Target, the bacterial HTH-type transcriptional regulator SinR: MAKVNVKEYREKKNYTLRQLARISGVAKSTISKVENGRCSPSINTLEKIAIGLNVRITDLFESDYK

Starting antibody Fv: VH: QVQLVESGPALVKPTQTLTLTCSFSGFSLSDGRVDVSWIRQPPGKALEWLALIFGEDDKTYSSSLKTRLTISKDTSKSQVVLTMTNMDPVDTATYYCARILFDEDLQVMGLDLWGRGTLVTVSS VL: QPVLTQPPSASGTPGQRVTISCSGSSSSFAEYTVSWYQQVPGTAPKLLIYGNSNRASGVPDRFSGSKSATSASLAISGLQSEDEADYYCAAFKNGIILRFVFGGGTKLTVL

Predicted structure:
Amino acid sequence: MAKVNVKEYREKKNYTLRQLARISGVAKSTISKVENGRCSPSINTLEKIAIGLNVRITDLFESDYK
Amino acid sequence: QVQLVESGPALVKPTQTLTLTCSFSGFSLSDGRVDVSWIRQPPGKALEWLALIFGEDDKTYSSSLKTRLTISKDTSKSQVVLTMTNMDPVDTATYYCARILFDEDLQVMGLDLWGRGTLVTVSS
Amino acid sequence: QPVLTQPPSASGTPGQRVTISCSGSSSSFAEYTVSWYQQVPGTAPKLLIYGNSNRASGVPDRFSGSKSATSASLAISGLQSEDEADYYCAAFKNGIILRFVFGGGTKLTVL
């Protein structure tokens, strides 16, 4: 099962949830749920977050099938 | 009750540095955010955006003016400060500060509260 | 970032519907969010429309906004004499670097 690691990359940038929400255009509540494992984000949601964090989409999850 | 007020000199000589202060009061500061933008308007002309600062201290400047502008905040005084170097008569304008509006999803929506403006004249 | 083009003037008679356009110069305008401001001469601008189409608090429902991939529009129905003012569109795009850009403004005259 893929593991999402958005929080680690956000914290490396010293971004608050508010900053990432504004920069990525993803709702603050969605980012919080993704970081806490409360939802599986769509590829489009991960792409917006990746753009906001200046990383690749594949950086934001761990999987044996990358 | 919620107010923004610009303050600074009414008259500046060419080449001097302009310092403007945006003071705000009556805000609920429960989230601790000071999110302010500066805009100017030369007499009889269009609005021109200058700079913004978010409460997290990230800042953006007009691309054409960025080498002349510095924006900062002092949260203890509920103030935002704009400096603009090397003033010229073409910089004569009314200078406004305005609050950045966010929606419930914390997306920027516009500038919802404007100060009354302060006229700065640049003249020898 | 786009250049925002507005007609320099517009006019109408009381009761009519008037629209004010705001055209973006860049194909990326579709990604921008637009807000509209009213400025009565001698006063500070006042927010009318935010987030492309939402009315600000206290703004009458005869003001409405819309946006397409290439332009934005402010509509004023039931035109009244107090609507005589300058109207500005502004645009910005979410991102690491967020900048506002303003249109040149439209002077609305109520005949």

The site comprises SinR's helical residues R18, Q19, A21, R22, I23, K28, S29, I51 and G52, and loop residues T16, G25, V26 and A27. Binder residues carry VH or VL and are numbered sequentially along each chain; residues without a prefix are the target's.

All structures and changes in binding here are computed predictions, not laboratory measurements. Each trial edits the template, meaning the best design so far.

## Trial 1: VL 92

Relative to the template, F to T at position 92 of VL seems, in the prediction, to favor complex formation. Neither side chain at this CDR-L3 position holds a lasting contact with SinR, so the effect is probably indirect. VH E56 gains a salt bridge to R22 and VH E104 one to R18, while VH D58 loses its hydrogen bond to Q19 and VH F102 leaves R18. The edit is kept.

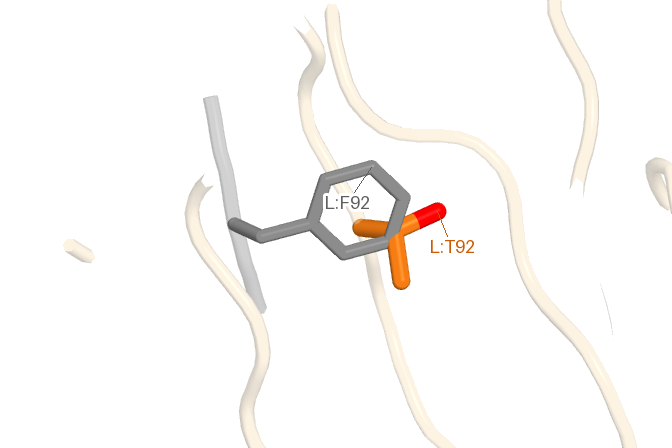
F to T at VL position 92, with no target residue near enough to draw; close-ups show old side chains gray, new ones orange and target residues blue. Dashes in these pictures mark polar contacts in a single prediction; only those that persist from model to model count as bonds in the text.

## Trial 2: VH 33

On this prediction, R to G at position 33 of VH would make binding much weaker. The CDR-H1 arginine lies against R18 despite their shared positive charge. The glycine variant cannot be placed reliably on SinR, so lost packing or a looser loop can only be suspected. The template stays.

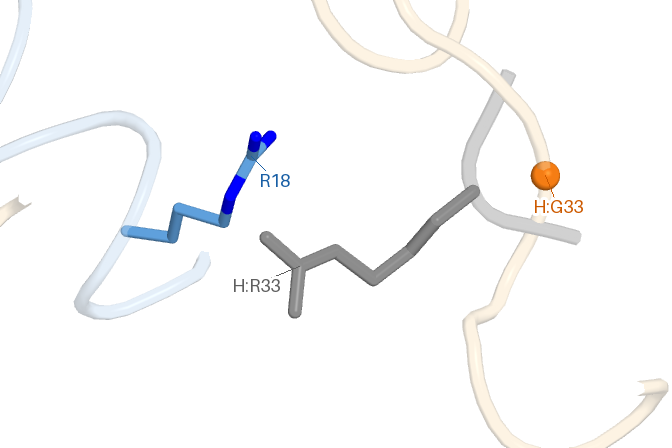
R to G at VH position 33, beside target R18.

## Trial 3: VH 105

As a result of D to M at position 105 of VH, predicted affinity decreases sharply. This CDR-H3 aspartate hydrogen-bonds to S29 and to the backbone of K28 and S29. Methionine is a poor substitute for such an acceptor, a plausible cause, although the variant's binding geometry is uncertain. The edit is dropped.

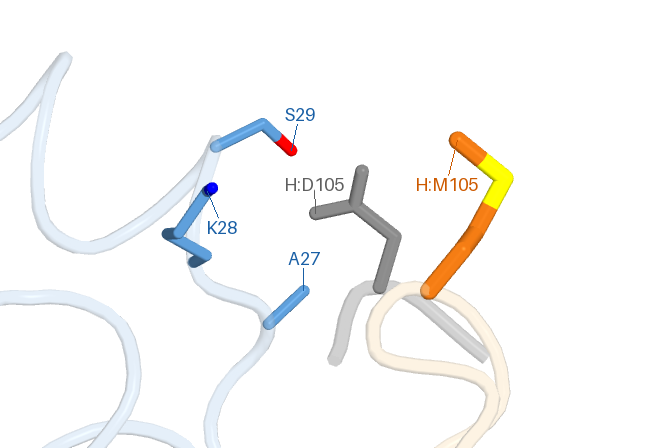
D to M at VH position 105, with target A27, K28 and S29.

## Trial 4: VH 106

With L to E at position 106 of VH, computed affinity comes out far ahead of the template's. The CDR-H3 leucine has no persistent contact in the template, whereas glutamate rests against R18, A21 and K28 and forms salt bridges with both basic residues. Its negative charge appears to suit this positive patch. Next door, VH D105 gains packing with A27 and a backbone hydrogen bond with K28, while VH E104 releases R18. The edit is carried forward.

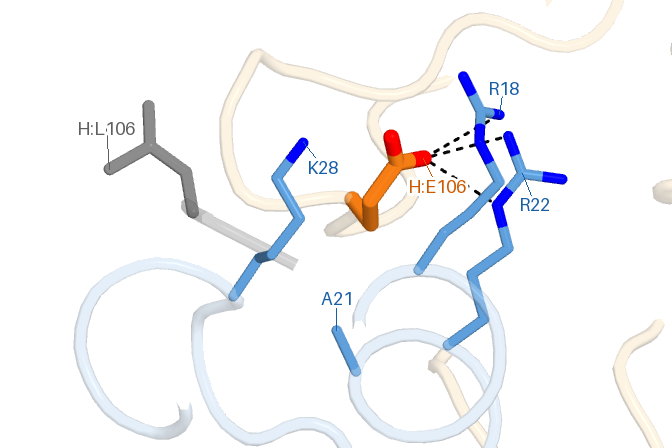
L to E at VH position 106, the old binder laid onto the new pose, with target R18, A21, R22 and K28.

## Trial 5: VH 33

When R to G at position 33 of VH is introduced into the updated template, modelled binding declines steeply. Here the arginine merely sits near the like-charged R18. Glycine makes no lasting contact, and VH F102 moves against R18. These contacts do not explain the loss; glycine may leave CDR-H1 too flexible. Arginine stays.

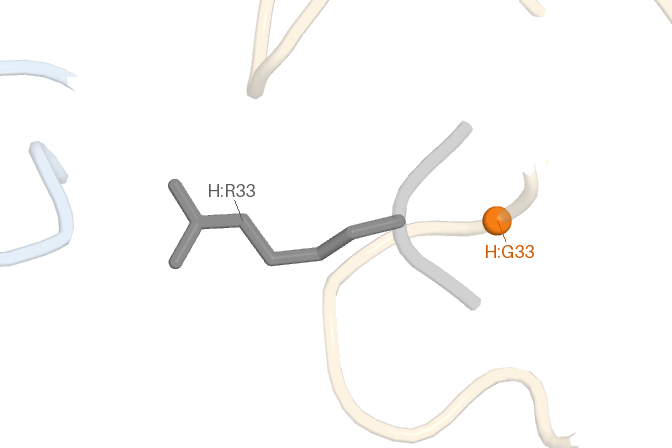
R to G at VH position 33, the old binder laid onto the new pose, with no target residue near enough to draw.

## Trial 6: VH 107

Relative to the template, Q to L at position 107 of VH is predicted to strongly disfavor complex formation. The CDR-H3 glutamine hydrogen-bonds to the backbone of A21 and V26 and lies against G25. Leucine touches G25 and A27 but has no polar group, and VH E106 loses its packing with K28. Either loss may contribute in this template. The edit is not kept.

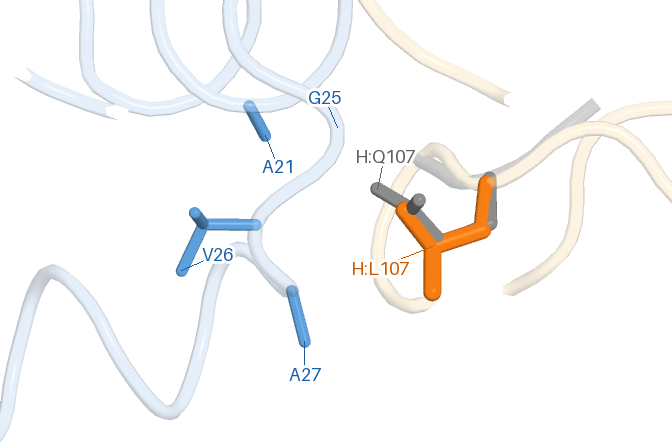
Q to L at VH position 107, with target A21, G25, V26 and A27.

## Trial 7: VH 105

On this prediction, D to I at position 105 of VH would make binding far weaker. The aspartate now rests on A27, pairs backbone to backbone with K28, and hydrogen-bonds to both the side chain and backbone of S29. The variant yields no trustworthy complex, perhaps because a branched hydrocarbon cannot satisfy those polar groups. The template is unchanged.

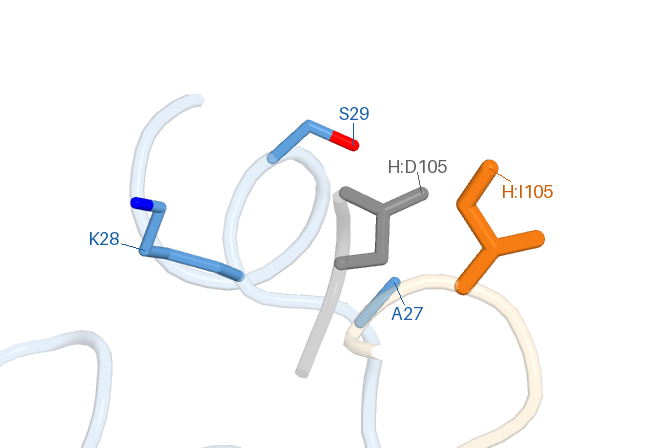
D to I at VH position 105, with target A27, K28 and S29.

## Trial 8: VH 55

After G to R at position 55 of VH, predicted affinity roughly holds. The CDR-H2 glycine has no stable contact, while arginine lies against R18, as VH F102 also does in this variant. Added packing may offset the repulsion between the arginines. The template keeps glycine.

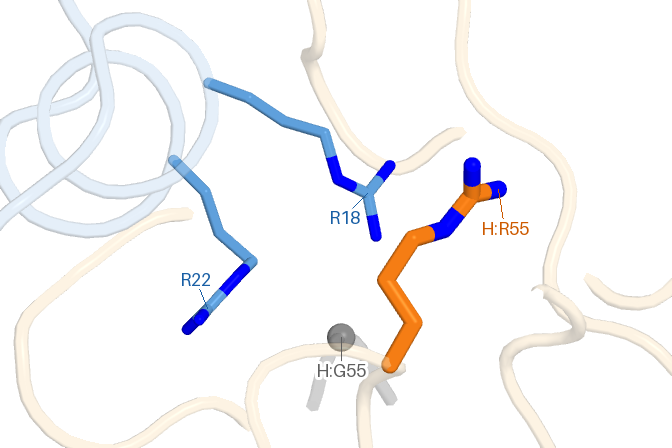
G to R at VH position 55, with target R18 and R22.

## Trial 9: VH 105

With D to P at position 105 of VH, computed affinity comes out far behind the template's. No dependable placement emerges to compare with the aspartate's hold on A27, K28 and S29. Proline restricts the backbone, but since methionine and isoleucine also fare badly, the missing carboxylate is the simpler inference. Aspartate stays.

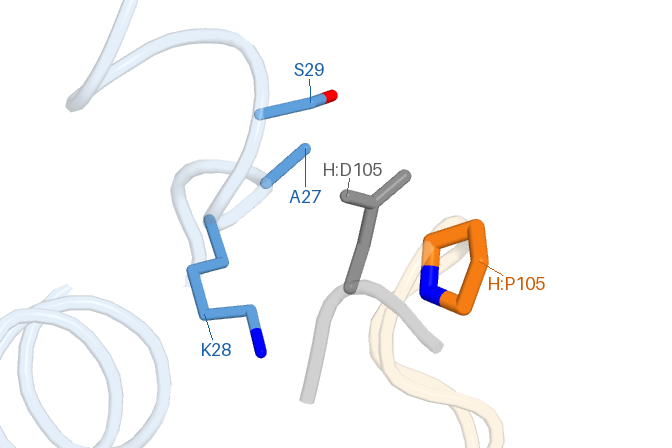
D to P at VH position 105, the variant laid onto the earlier design's pose, with target A27, K28 and S29.

## Trial 10: VL 94

When N to S at position 94 of VL is introduced, modelled binding declines. The CDR-L3 asparagine hydrogen-bonds to the R22 backbone and sits against R22 and G25. Serine only grazes them and is probably too short. New contacts from VH Q107 to A27 and VL I96 to I23 apparently do not compensate. The edit is dropped.

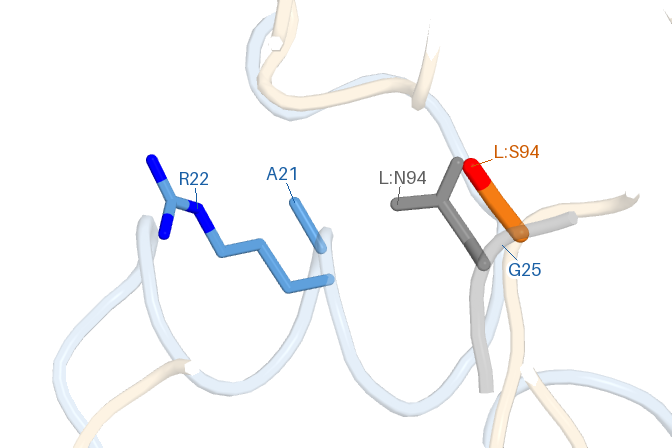
N to S at VL position 94, with target A21, R22 and G25.

## Trial 11: VH 106

Relative to the template, E to Q at position 106 of VH seems, as computed, to disfavor complex formation. Glutamine retains neither the packing nor the salt bridges to R18 and K28, and VH D105 loses its A27 contact and backbone bond with K28. Because the two side chains are nearly the same size, this points to charge as glutamate's advantage. Glutamate stays.

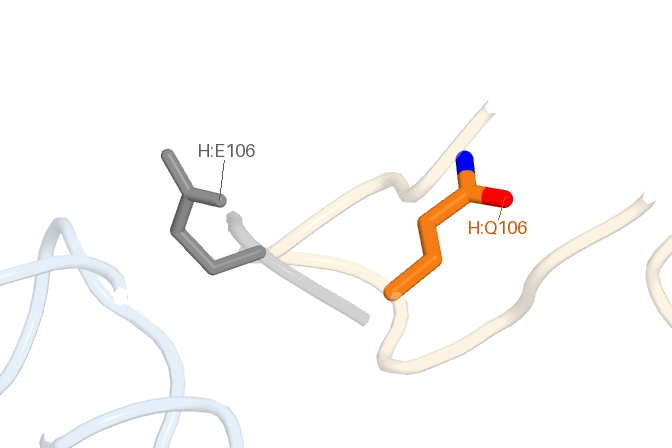
E to Q at VH position 106, the old binder laid onto the new pose, with no target residue near enough to draw.

## Trial 12: VH 55

On this prediction, G to A at position 55 of VH would make binding little different. Alanine just brushes R18, which glycine does not engage, and VH F102 again settles against R18. The position appears to accept small or large side chains without benefit. The template stays.

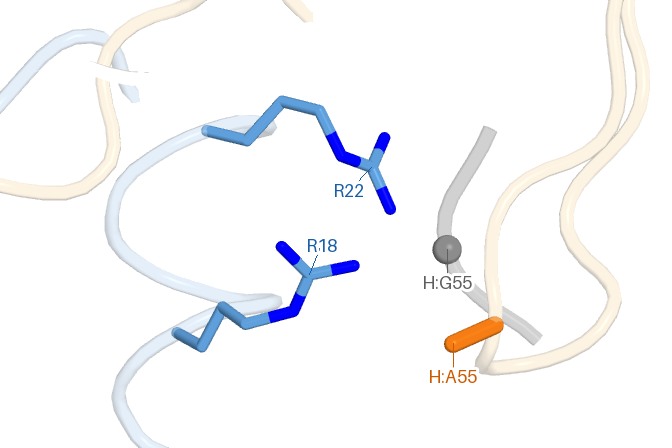
G to A at VH position 55, with target R18 and R22.

## Trial 13: VH 102

As a result of F to G at position 102 of VH, expected affinity decreases. This CDR-H3 phenylalanine lies against R22, and glycine offers nothing in its place. Aromatic rings pair well with arginine's flat, charged end, so that contact probably matters, though extra loop flexibility could also contribute. The edit is discarded.

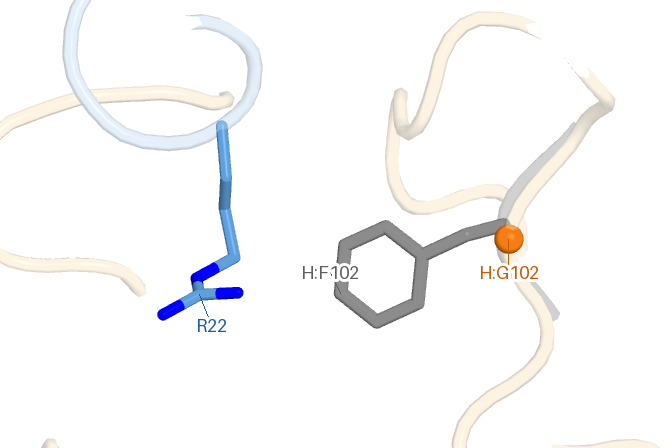
F to G at VH position 102, beside target R22.

## Trial 14: VH 107, VH 109 and VL 97

With Q to L at position 107 and M to Q at position 109 of VH, plus I to N at position 97 of VL, predicted affinity comes out ahead of the template's. VH L107 gives up the glutamine's backbone hydrogen bonds and nestles against A21 and G25. The other two positions, in CDR-H3 and CDR-L3, have no persistent target contact before or after. VL I96 gains contact with G52, while VH F102 leaves R22 and VH E106 loses its salt bridge to K28.

The leucine alone fares much worse on this same template in trial 6, so one or both companion edits seem to change its context, perhaps through loop shape. No single edit can take the credit. All three are carried forward.

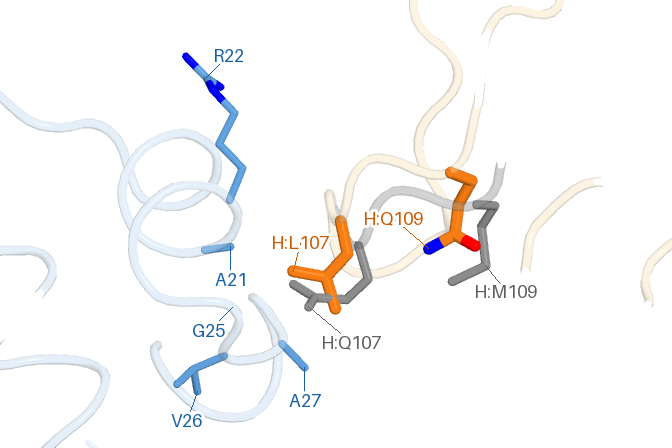
Q to L at VH position 107 and M to Q at VH position 109, with target A21, R22, G25, V26 and A27.

## Trial 15: VH 58

When D to S at position 58 of VH is introduced, modelled binding declines. The CDR-H2 aspartate hydrogen-bonds to Q19 and forms a salt bridge with R22, whereas the short, neutral serine scarcely reaches either. VH E56 also loses its hydrogen bond to T16, and VL N94 its packing with R22. These losses seem to outweigh the gains, which include a salt bridge from VH E106 to R18. Aspartate stays.

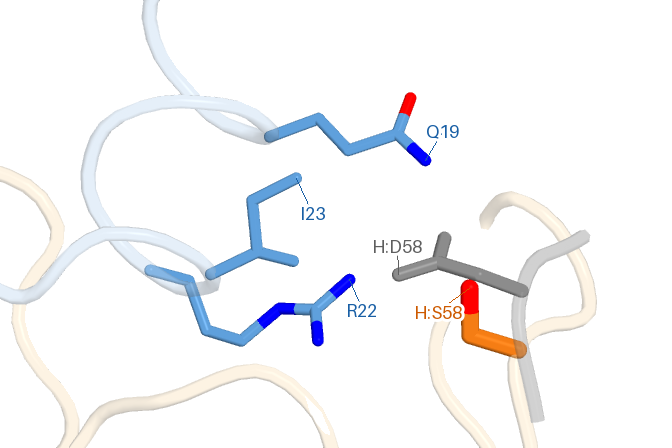
D to S at VH position 58, with target Q19, R22 and I23.

## The best design

The design from trial 14 is the best overall, carrying VH E106, L107 and Q109 with VL T92 and N97. It is predicted to bind far better than the start, and its interface is modelled with confidence.

Final sequence: VH: QVQLVESGPALVKPTQTLTLTCSFSGFSLSDGRVDVSWIRQPPGKALEWLALIFGEDDKTYSSSLKTRLTISKDTSKSQVVLTMTNMDPVDTATYYCARILFDEDELVQGLDLWGRGTLVTVSS VL: QPVLTQPPSASGTPGQRVTISCSGSSSSFAEYTVSWYQQVPGTAPKLLIYGNSNRASGVPDRFSGSKSATSASLAISGLQSEDEADYYCAATKNGINLRFVFGGGTKLTVL

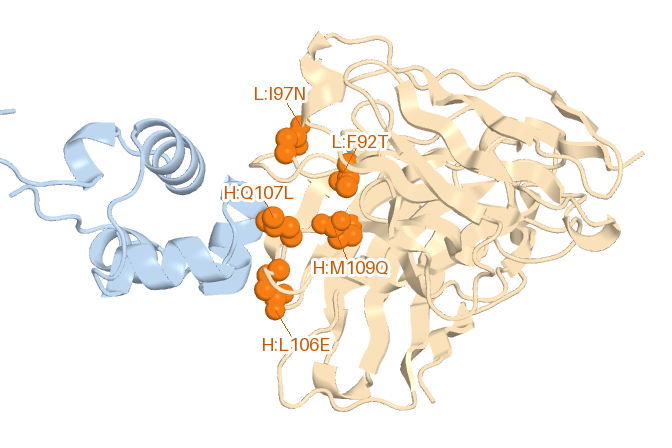
The whole final complex, with SinR pale blue, the binder pale orange and side chains that differ from the start as orange spheres.

## What SinR wants from a binder

The predictions favor acidic side chains facing R18, R22 and K28. VH D35, VH E56 and VH D58 supply the final salt bridges. At VH 106, glutamate is preferred to leucine or glutamine, although in the final complex it only rests against R18 and K28. Aspartate at VH 105, hydrogen-bonded to S29, is strongly favored over every nonpolar replacement tried.

Around these, the predictions favor phenylalanine over glycine at VH 102 and asparagine over serine at VL 94. VL G95 and VL I96 add backbone hydrogen bonds to R22 and I23, and the isoleucine covers I23, I51 and G52. VH 55 tolerates both alanine and arginine.

The edits to avoid, on these predictions, are removing the carboxylate at VH 58, 105 or 106, placing glycine at VH 33 or 102, shortening VL 94, and introducing leucine at VH 107 on its own.